# Refining a Minibinder against Ribosome-Binding Factor A

The target is bacterial ribosome-binding factor A, and the binder is a 64-residue minibinder.

Target sequence: MAAKKSSTPNRGFKVADQIQRDLTELIRELKDPRIGMVTLQAVEVTPDYAHAKVFFSVLVGDADATQDALNQAAGFLRNGLFKRLHIHTVPTLHFMFDRTTERASDMNALIARAVASRSKDDDEA

Starting binder sequence: SLRREIRRLRRKFARFMNSLLRRYLRRARRGEDPEDVADRYINLMSADYDSFDDFIERRIRENQ

Predicted complex (target, then binder):
């Protein structure tokens, strides 16, 4: 069993990584103003390769509007993947905003601003 | 100021890339080859940095 470390293929991870990289480039091509700047955090492909969950963080833009726009563009993005990947079946795409990563980043920025303002007040100006 | 905004965006972007890196490192802990995981992260990071640089360049041009 251990003689072939790849006897259980890692297709899920390789396909997911490839989708993530190509989607990053394809999303740059979208002209929808609701999509500002996003970073894909993870792609999870179902075992039957029929569906892919795409988790994203928003650097610039509204999270809900961005999620709606990406999901409305999912068919277009899937067609772009099909052309790039040359694979028999490309999973359908389901974009989900990653509140955990975004919340942590926003909290750090908020704390930094509050600390800077409090220090200015305390130290005088 | 535009410089302060760009610095803030770079810091936030770096935090997003670090979050992604941590997810990839957990995959290595779960059995993926660490060098293969690193190569995939670098490949993704390249695409993400290109997208970010393009966005920043556009923001700079709009404020000139």
């Amino acid at each position: 069993m251990a003689a072939k470390k790849s006897s259980t293929p890692n297709r899920g991870f390789k396909v997911a990584d490839q989708i993530q990289r190509d989607l990053t480039e394809l999303i740059r091509e979208l002209k929808d103003p609701r999509i500002g700047m996003v970073t894909l955090q993870a792609v999870e492909v179902t075992p039957d390769y029929a569906h892919a969950k795409v988790f994203f963080s928003v650097l610039v833009g509204d999270a809900d509007a961005t999620q709606d726009a990406l999901n409305q563009a999912a068919g277009f993005l899937r067609n772009g993947l099909f052309k790039r990947l040359h694979i028999h079946t490309v999973p359908t795409l389901h974009f989900m905003f990653d509140r955990t990563t975004e919340r942590a980043s926003d909290m750090n920025a908020l704390i930094a601003r509050a600390v800077a303002s409090r220090s200015k007040d305390d130290d005088e100006a | 100021s535009l410089r302060r905004e760009i610095r803030r965006l770079r810091r936030k972007f770096a935090r997003f890339m670090n979050s992604l890196l941590r997810r990839y490192l957990r995959r290595a802990r779960r059995g993926e080859d660490p060098e293969d995981v690193a190569d995939r992260y670098i490949n993704l990071m390249s695409a993400d940095y290109d997208s970010f640089d393009d966005f920043i360049e556009r923001r700079i041009r709009e404020n000139q």

Every structure described here was modelled, and whether an edit strengthened, weakened or preserved binding was likewise judged by computation, not by experiment.

## Around D17, L59 and R21

Round 1 tested R40H, with the starting design as the reference. R40 sits on the binder's second helix, where it packed against the target's D17 and formed a salt bridge with it. Swapping in R40H left the binder, by prediction, a weaker one. H40 kept no steady contact with the target, and the pose itself shifted. Histidine is shorter than arginine and mostly uncharged at neutral pH, so it was probably a poor partner for the acidic D17. The reference was unchanged.

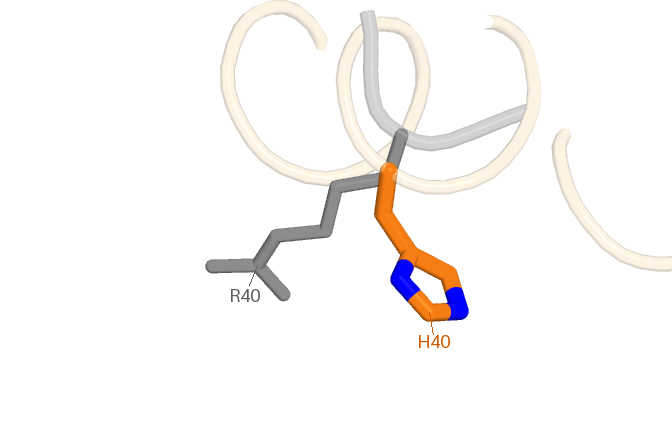
R40H, with the old side chain in gray and the new one in orange; no target residue, which would be blue, lies close enough to be drawn. Only one of the repeated predictions is pictured each time, with dashes for its possible hydrogen bonds; the text follows the consensus of the predictions, so the two can differ.

Round 2 tested K12H. K12, on the binder's first helix, lay against the target's L59. With K12H, the binder likely ranked far below the reference. The modelling gave no dependable pose, so any new contacts are unknown. Lysine's long, flexible chain has a greasy stretch that can cover a leucine, and the shorter histidine may have covered it less well. The starting design remained the reference.

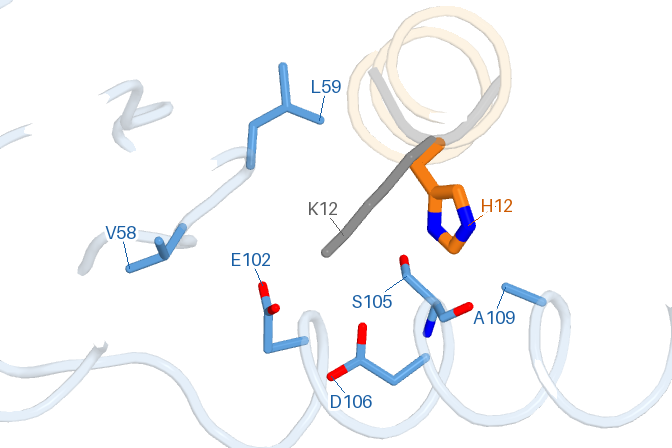
K12H laid onto the earlier pose, with the target's V58, L59, E102, S105, D106 and A109.

Round 3 tested N43S. N43, on the second helix, packed against the target's R21. Following N43S, the binder was predicted to bind the target more strongly. S43 made hydrogen bonds to R21 through both its backbone and its side chain. A small polar residue may simply have let the helix and R21 pair more directly. N43S was carried forward, and the design containing it became the reference.

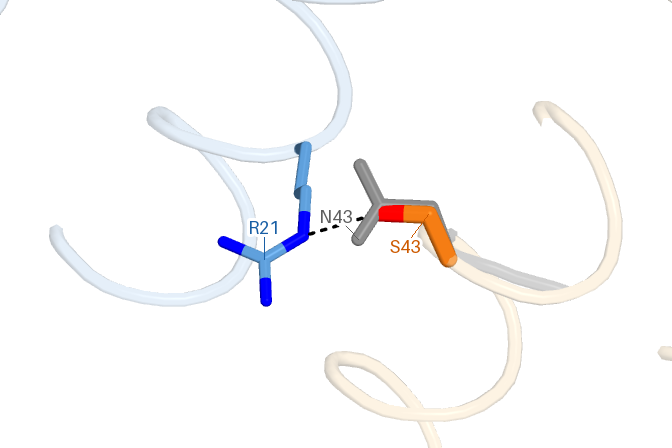
N43S beside the target's R21.

## The loop and the first helix's arginines

Round 4 tested E32Q. E32 lies in the loop between the binder's helices and packed against the target's F13. Swapping in E32Q made for a far weaker binder, as modelled. Q32 had no steady contact with the target, and the backbone hydrogen bond from the binder's F16 to the target's Q41 was also lost. Glutamine is nearly the same size as glutamate, so these contacts don't fully explain so large a drop. The reference stood.

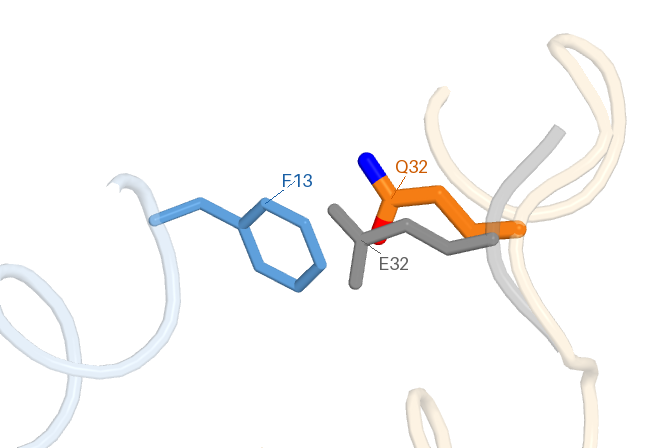
E32Q near the target's F13.

Round 5 tested R10G. R10, on the first helix, had no steady contact with the target. With R10G, the binder was expected to rank far below the reference. No trustworthy pose emerged. Since R10 was touching nothing, lost contacts can't be the explanation; glycine tends to loosen helices, which may have cost the binder some of its shape. The edit was dropped.

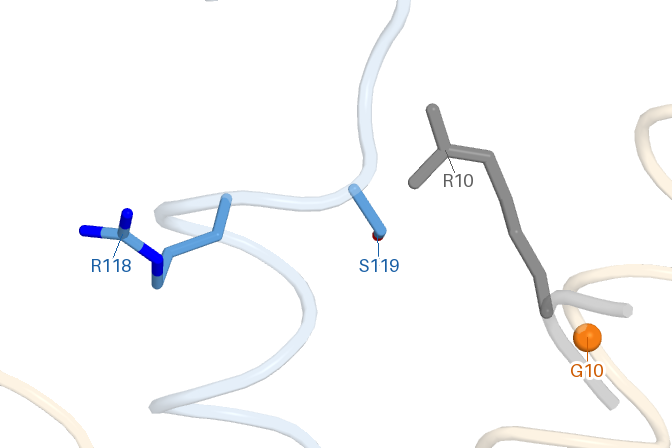
R10G laid onto the earlier pose, with the target's R118 and S119.

Round 6 tested R23H. R23, also on the first helix, packed against the target's Q41 and formed a salt bridge with its D98. Following R23H, the binder was predicted to bind the target much more weakly. The pose could not be settled. As at position 40, histidine offered less reach and less positive charge, which probably left D98 without a good partner. The reference was kept.

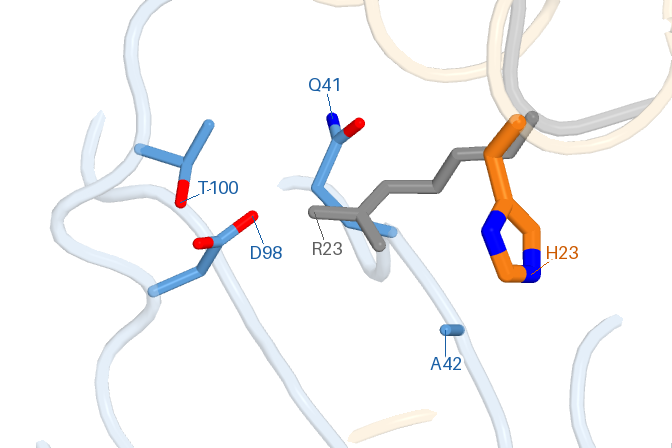
R23H laid onto the earlier pose, with the target's Q41, A42, D98 and T100.

## Against Q41, and the helix faces nearby

Round 7 tested L20R. L20, on the first helix, packed against the target's Q41, and its backbone made a hydrogen bond to the same residue. Swapping in L20R gave a much weaker binder by prediction. R20 still packed against Q41, and its side chain gained a hydrogen bond to the backbone of the target's L40. But the backbone bond to Q41 was gone, as were R23's packing on Q41, S43's backbone bond to R21 and A47's packing on R21. The long, charged side chain probably fitted poorly where leucine had sat, and one new bond did not make up for the losses. The reference did not change.

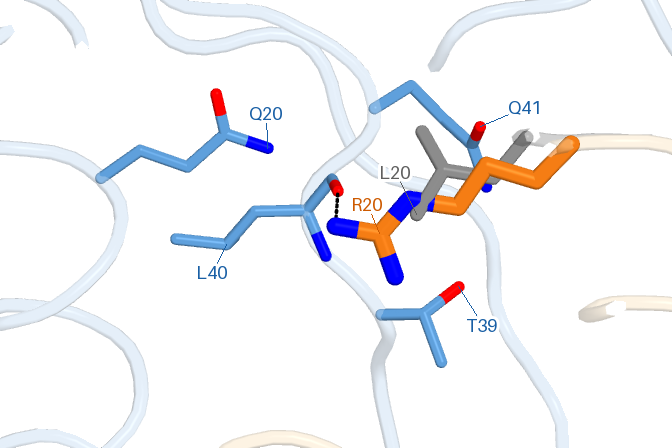
L20R with the target's Q20, T39, L40 and Q41.

Round 8 tested L25F. L25, further along the first helix, had no steady contact with the target. With L25F, the binder likely ranked well below the reference, by a large margin. No clear pose came out of the modelling. The contacts offer no explanation; the bulkier phenylalanine may have disturbed the binder's own fold, but that is a guess. L25 was retained.

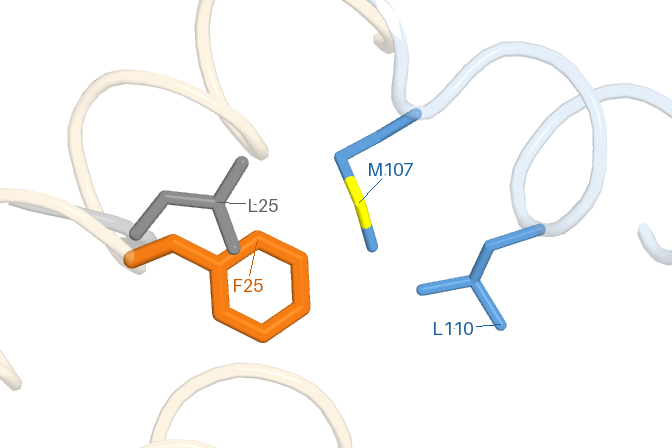
L25F laid onto the earlier pose, with the target's M107 and L110.

Round 9 tested D48L. D48, on the second helix, made only slight contact with the target's T24 and T39. Following D48L, the binder was modelled as binding the target far more weakly. Its pose was too uncertain to read. The edit replaced a charged side chain with a greasy one, yet the original contacts were too light to account for the size of the loss. D48 stayed.

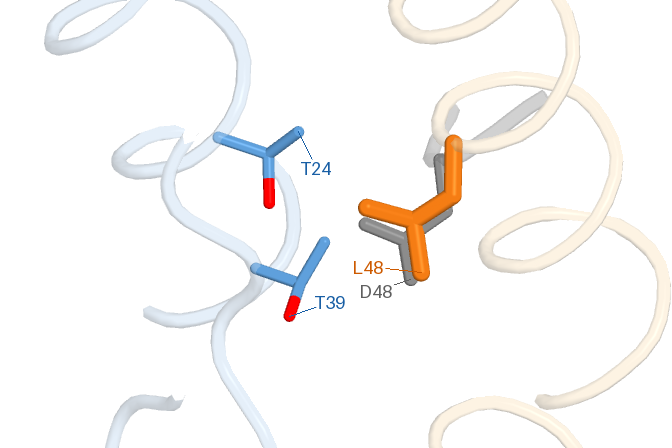
D48L with the target's T24 and T39.

## Q41 again, then T101 and R28

Round 10 tested L20E. This was the position from round 7, where L20 packed against the target's Q41 and its backbone bonded to that residue. Swapping in L20E left the binder far weaker in the predictions. No reliable pose was found. Arginine and glutamate carry opposite charges and both fared badly here, which suggests that the position wants a greasy side chain and that the sign of the charge matters little. L20 was kept.

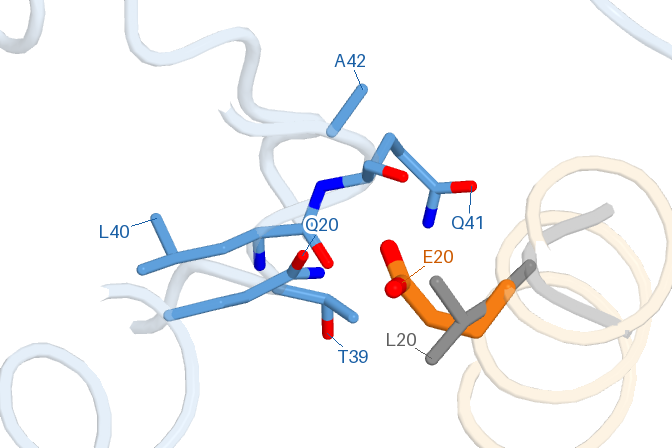
L20E laid onto the earlier pose, with the target's Q20, T39, L40, Q41 and A42.

Round 11 tested S19I. S19, next door on the first helix, made a hydrogen bond to the target's Q41. With S19I, the binder was predicted to rank far below the reference. The model did not settle on a pose. Isoleucine's side chain cannot form hydrogen bonds, so the bond to Q41 had no replacement, which probably contributed. The reference held.

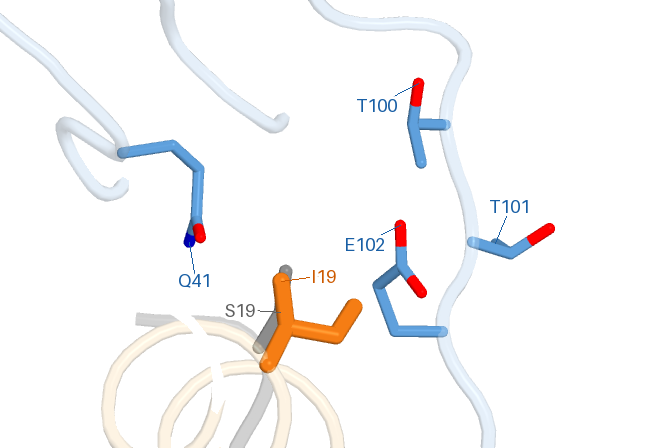
S19I laid onto the earlier pose, with the target's Q41, T100, T101 and E102.

Round 12 tested D50G. D50, on the second helix, lightly touched the target's R28. Following D50G, the binder was expected to bind the target much more weakly. The predicted pose was not dependable. The edit took a negative charge away from the positive R28, which may be part of the reason, though so light a contact hardly explains the whole drop. D50 remained.

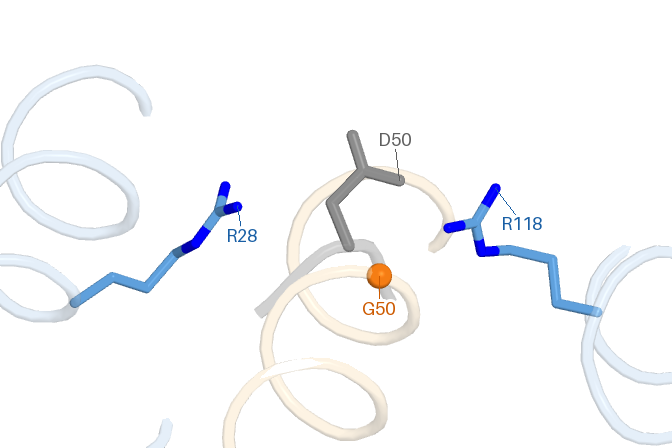
D50G laid onto the earlier pose, with the target's R28 and R118.

## The first helix, near A104 and D17

Round 13 tested R22Q. R22, on the first helix, made only a slight contact with the target's A104. Swapping in R22Q produced a binder predicted to be about as strong as the reference. Q22 had no steady contact, and K12's side chain lost a hydrogen bond to the backbone of the target's V58. An edge position with so little contact probably had little to lose. With no gain, the edit was not carried forward.

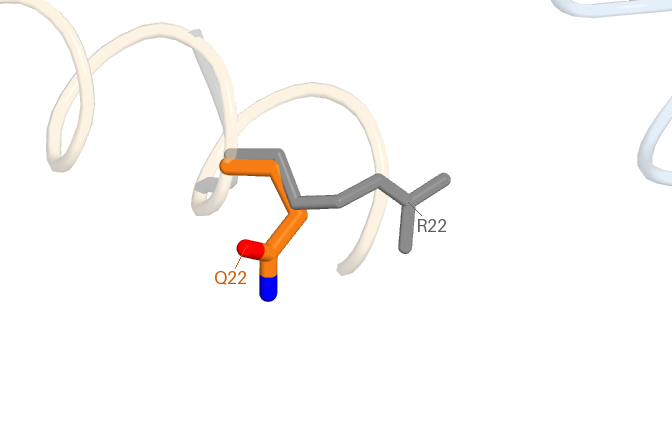
R22Q, with no target residue close enough to be drawn.

Round 14 tested Y24E. Y24, on the first helix, packed against the target's D17 and made a hydrogen bond to it. With Y24E, the binder likely ranked far below the reference. No confident placement resulted. Glutamate would bring a negative charge towards the negative D17, and repulsion is the likely problem. Y24 was kept.

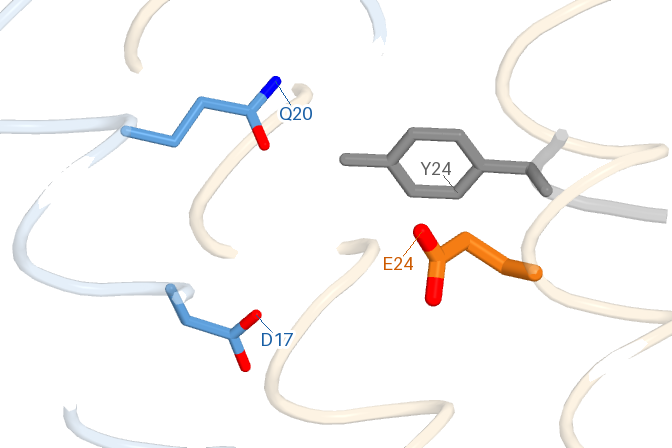
Y24E with the target's D17 and Q20.

## The second helix along R28 and M37

Round 15 tested S51W. S51, on the second helix, packed against the target's R28. Following S51W, the binder was predicted to bind the target more strongly. W51 packed against I27, R28, M37 and V38. Around it, the binder's F13 moved its packing from L59 to M37, F52 gained contact with M37 and F55 gained contact with L59, while A47 let go of T24. A large aromatic side chain probably covered this mostly greasy patch far better than a small serine could. S51W was carried forward alongside N43S.

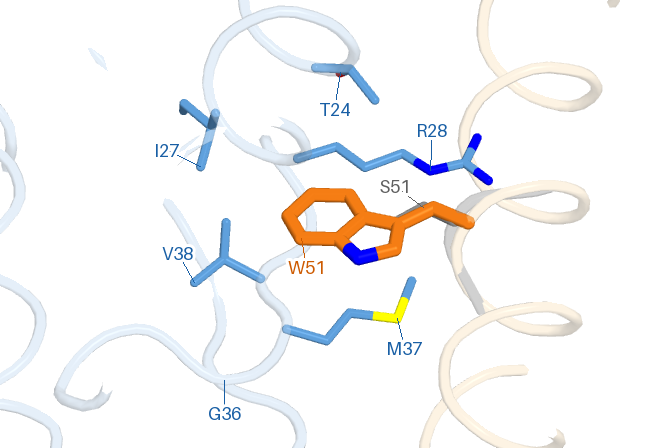
S51W with the target's T24, I27, R28, G36, M37 and V38.

## The first helix over T39, S57 and L59

Round 16 tested F16I. F16, on the first helix, packed against the target's T39, S57, V58, L59, T101 and E102, and its backbone made a hydrogen bond to Q41. Swapping in F16I yielded a stronger binder, by prediction. I16 kept T39, S57, L59 and the backbone bond. S19 gained packing on T101 and Y24 a hydrogen bond to Q20, while L9 lost V60 and R15 lost its bond to S105. Residue 16 itself touched less, so the contacts don't clearly explain the gain; the smaller greasy side chain may have let its neighbors settle better. F16I joined the reference.

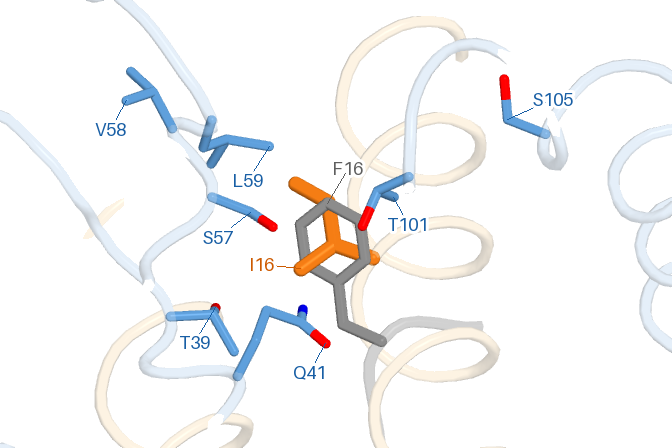
F16I with the target's T39, Q41, S57, V58, L59, T101 and S105.

Round 17 tested R22T. In this reference, R22 had no steady contact with the target. With R22T, the binder was expected to rank alongside the reference. T22 made no steady contact either, in keeping with the result for glutamine in round 13. The reference was left as it was.

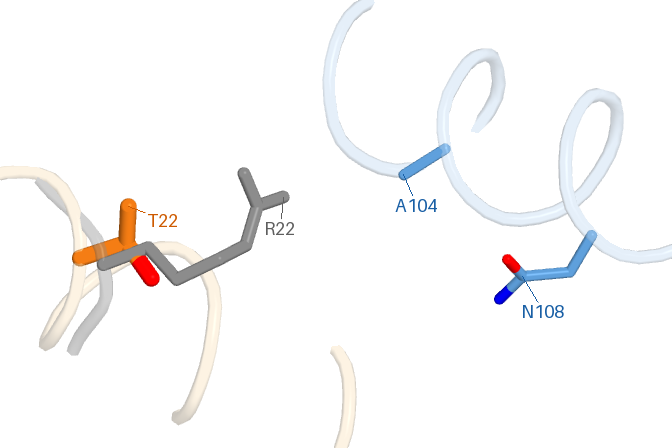
R22T with the target's A104 and N108.

## The binder's F13, facing M37

Round 18 tested F13D. The binder's F13, on the first helix, packed against the target's M37. Following F13D, the binder was predicted to bind the target far more weakly. The pose was left unresolved. A charged aspartate is a poor match for greasy methionine, which probably explains much of the loss. F13 stayed.

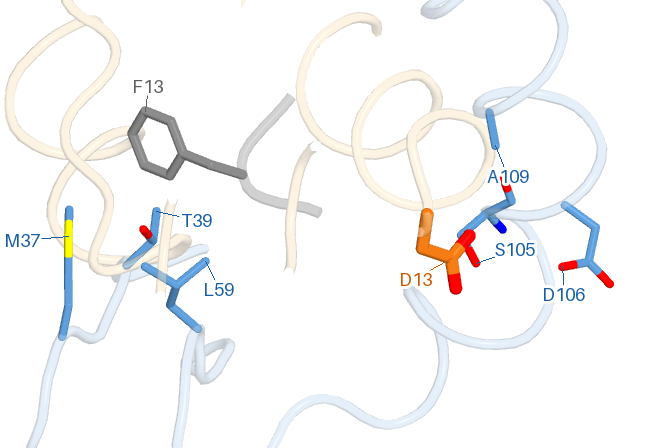
F13D laid onto the earlier pose, with the target's M37, T39, L59, S105, D106 and A109.

Round 19 tested F13L, at the same position and against the same M37 contact. Swapping in F13L gave a weaker binder, as modelled, though the drop was smaller than with aspartate. L13 packed against L59 instead of M37. L9 gained V60 and M17 gained T39, but R15 lost S105, S19 lost its packing on T101, F55 lost M37, and E32 came close to the like-charged D17. Leucine is greasy but smaller than phenylalanine, so it probably filled the space less well. The reference was unchanged.

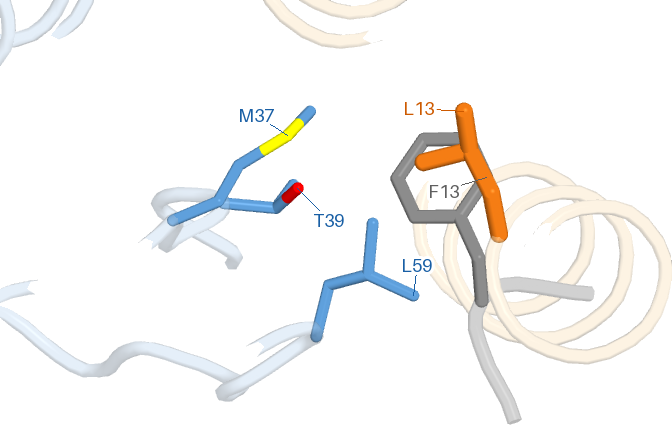
F13L with the target's M37, T39 and L59.

## The best design and what the target wants

The best design was the reference from round 16, which carries N43S + S51W + F16I. It was predicted to bind far more strongly than the starting design, with a confidently modelled interface.

Final binder sequence: SLRREIRRLRRKFARIMNSLLRRYLRRARRGEDPEDVADRYISLMSADYDWFDDFIERRIRENQ

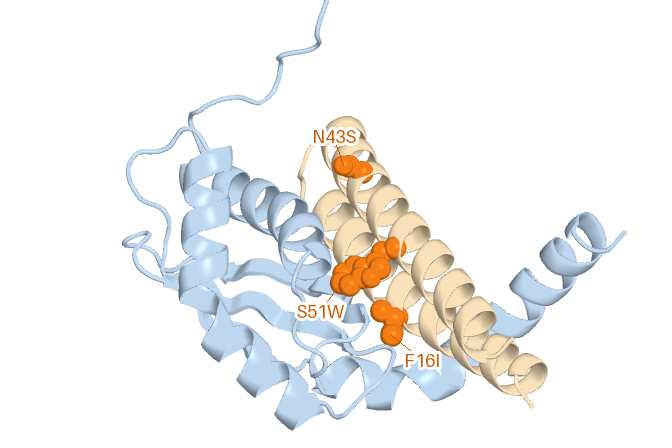
The whole final complex, with the target in pale blue, the binder in pale orange and the side chains that differ from the start as orange spheres.

The predictions favor a greasy center with charged and polar contacts around it. At the target's M37 and L59, they favor phenylalanine at position 13, where leucine did worse and aspartate much worse, and a broad aromatic at 51 that also covers I27, R28 and V38. Position 16 did better with isoleucine than with phenylalanine, and position 20, against Q41, did best with leucine.

Around that center, they favor arginine at 40 for D17 and at 23 for D98, lysine at 12 beside L59, tyrosine at 24 near D17 and Q20, and small serines at 19 and 43 that can bond to Q41, T101 and R21. Keeping the acids at 32, 48 and 50 also looks wise, though their contacts explain this only in part.

The predictions advise against charge at 13 or 20, histidine at 12, 23 or 40, and a negative residue at 24 facing D17. Glycine at 10 or 50 and phenylalanine at 25 also fared badly, a reminder that positions with little or no contact can still matter. Position 22 looks tolerant, since glutamine and threonine both matched arginine there.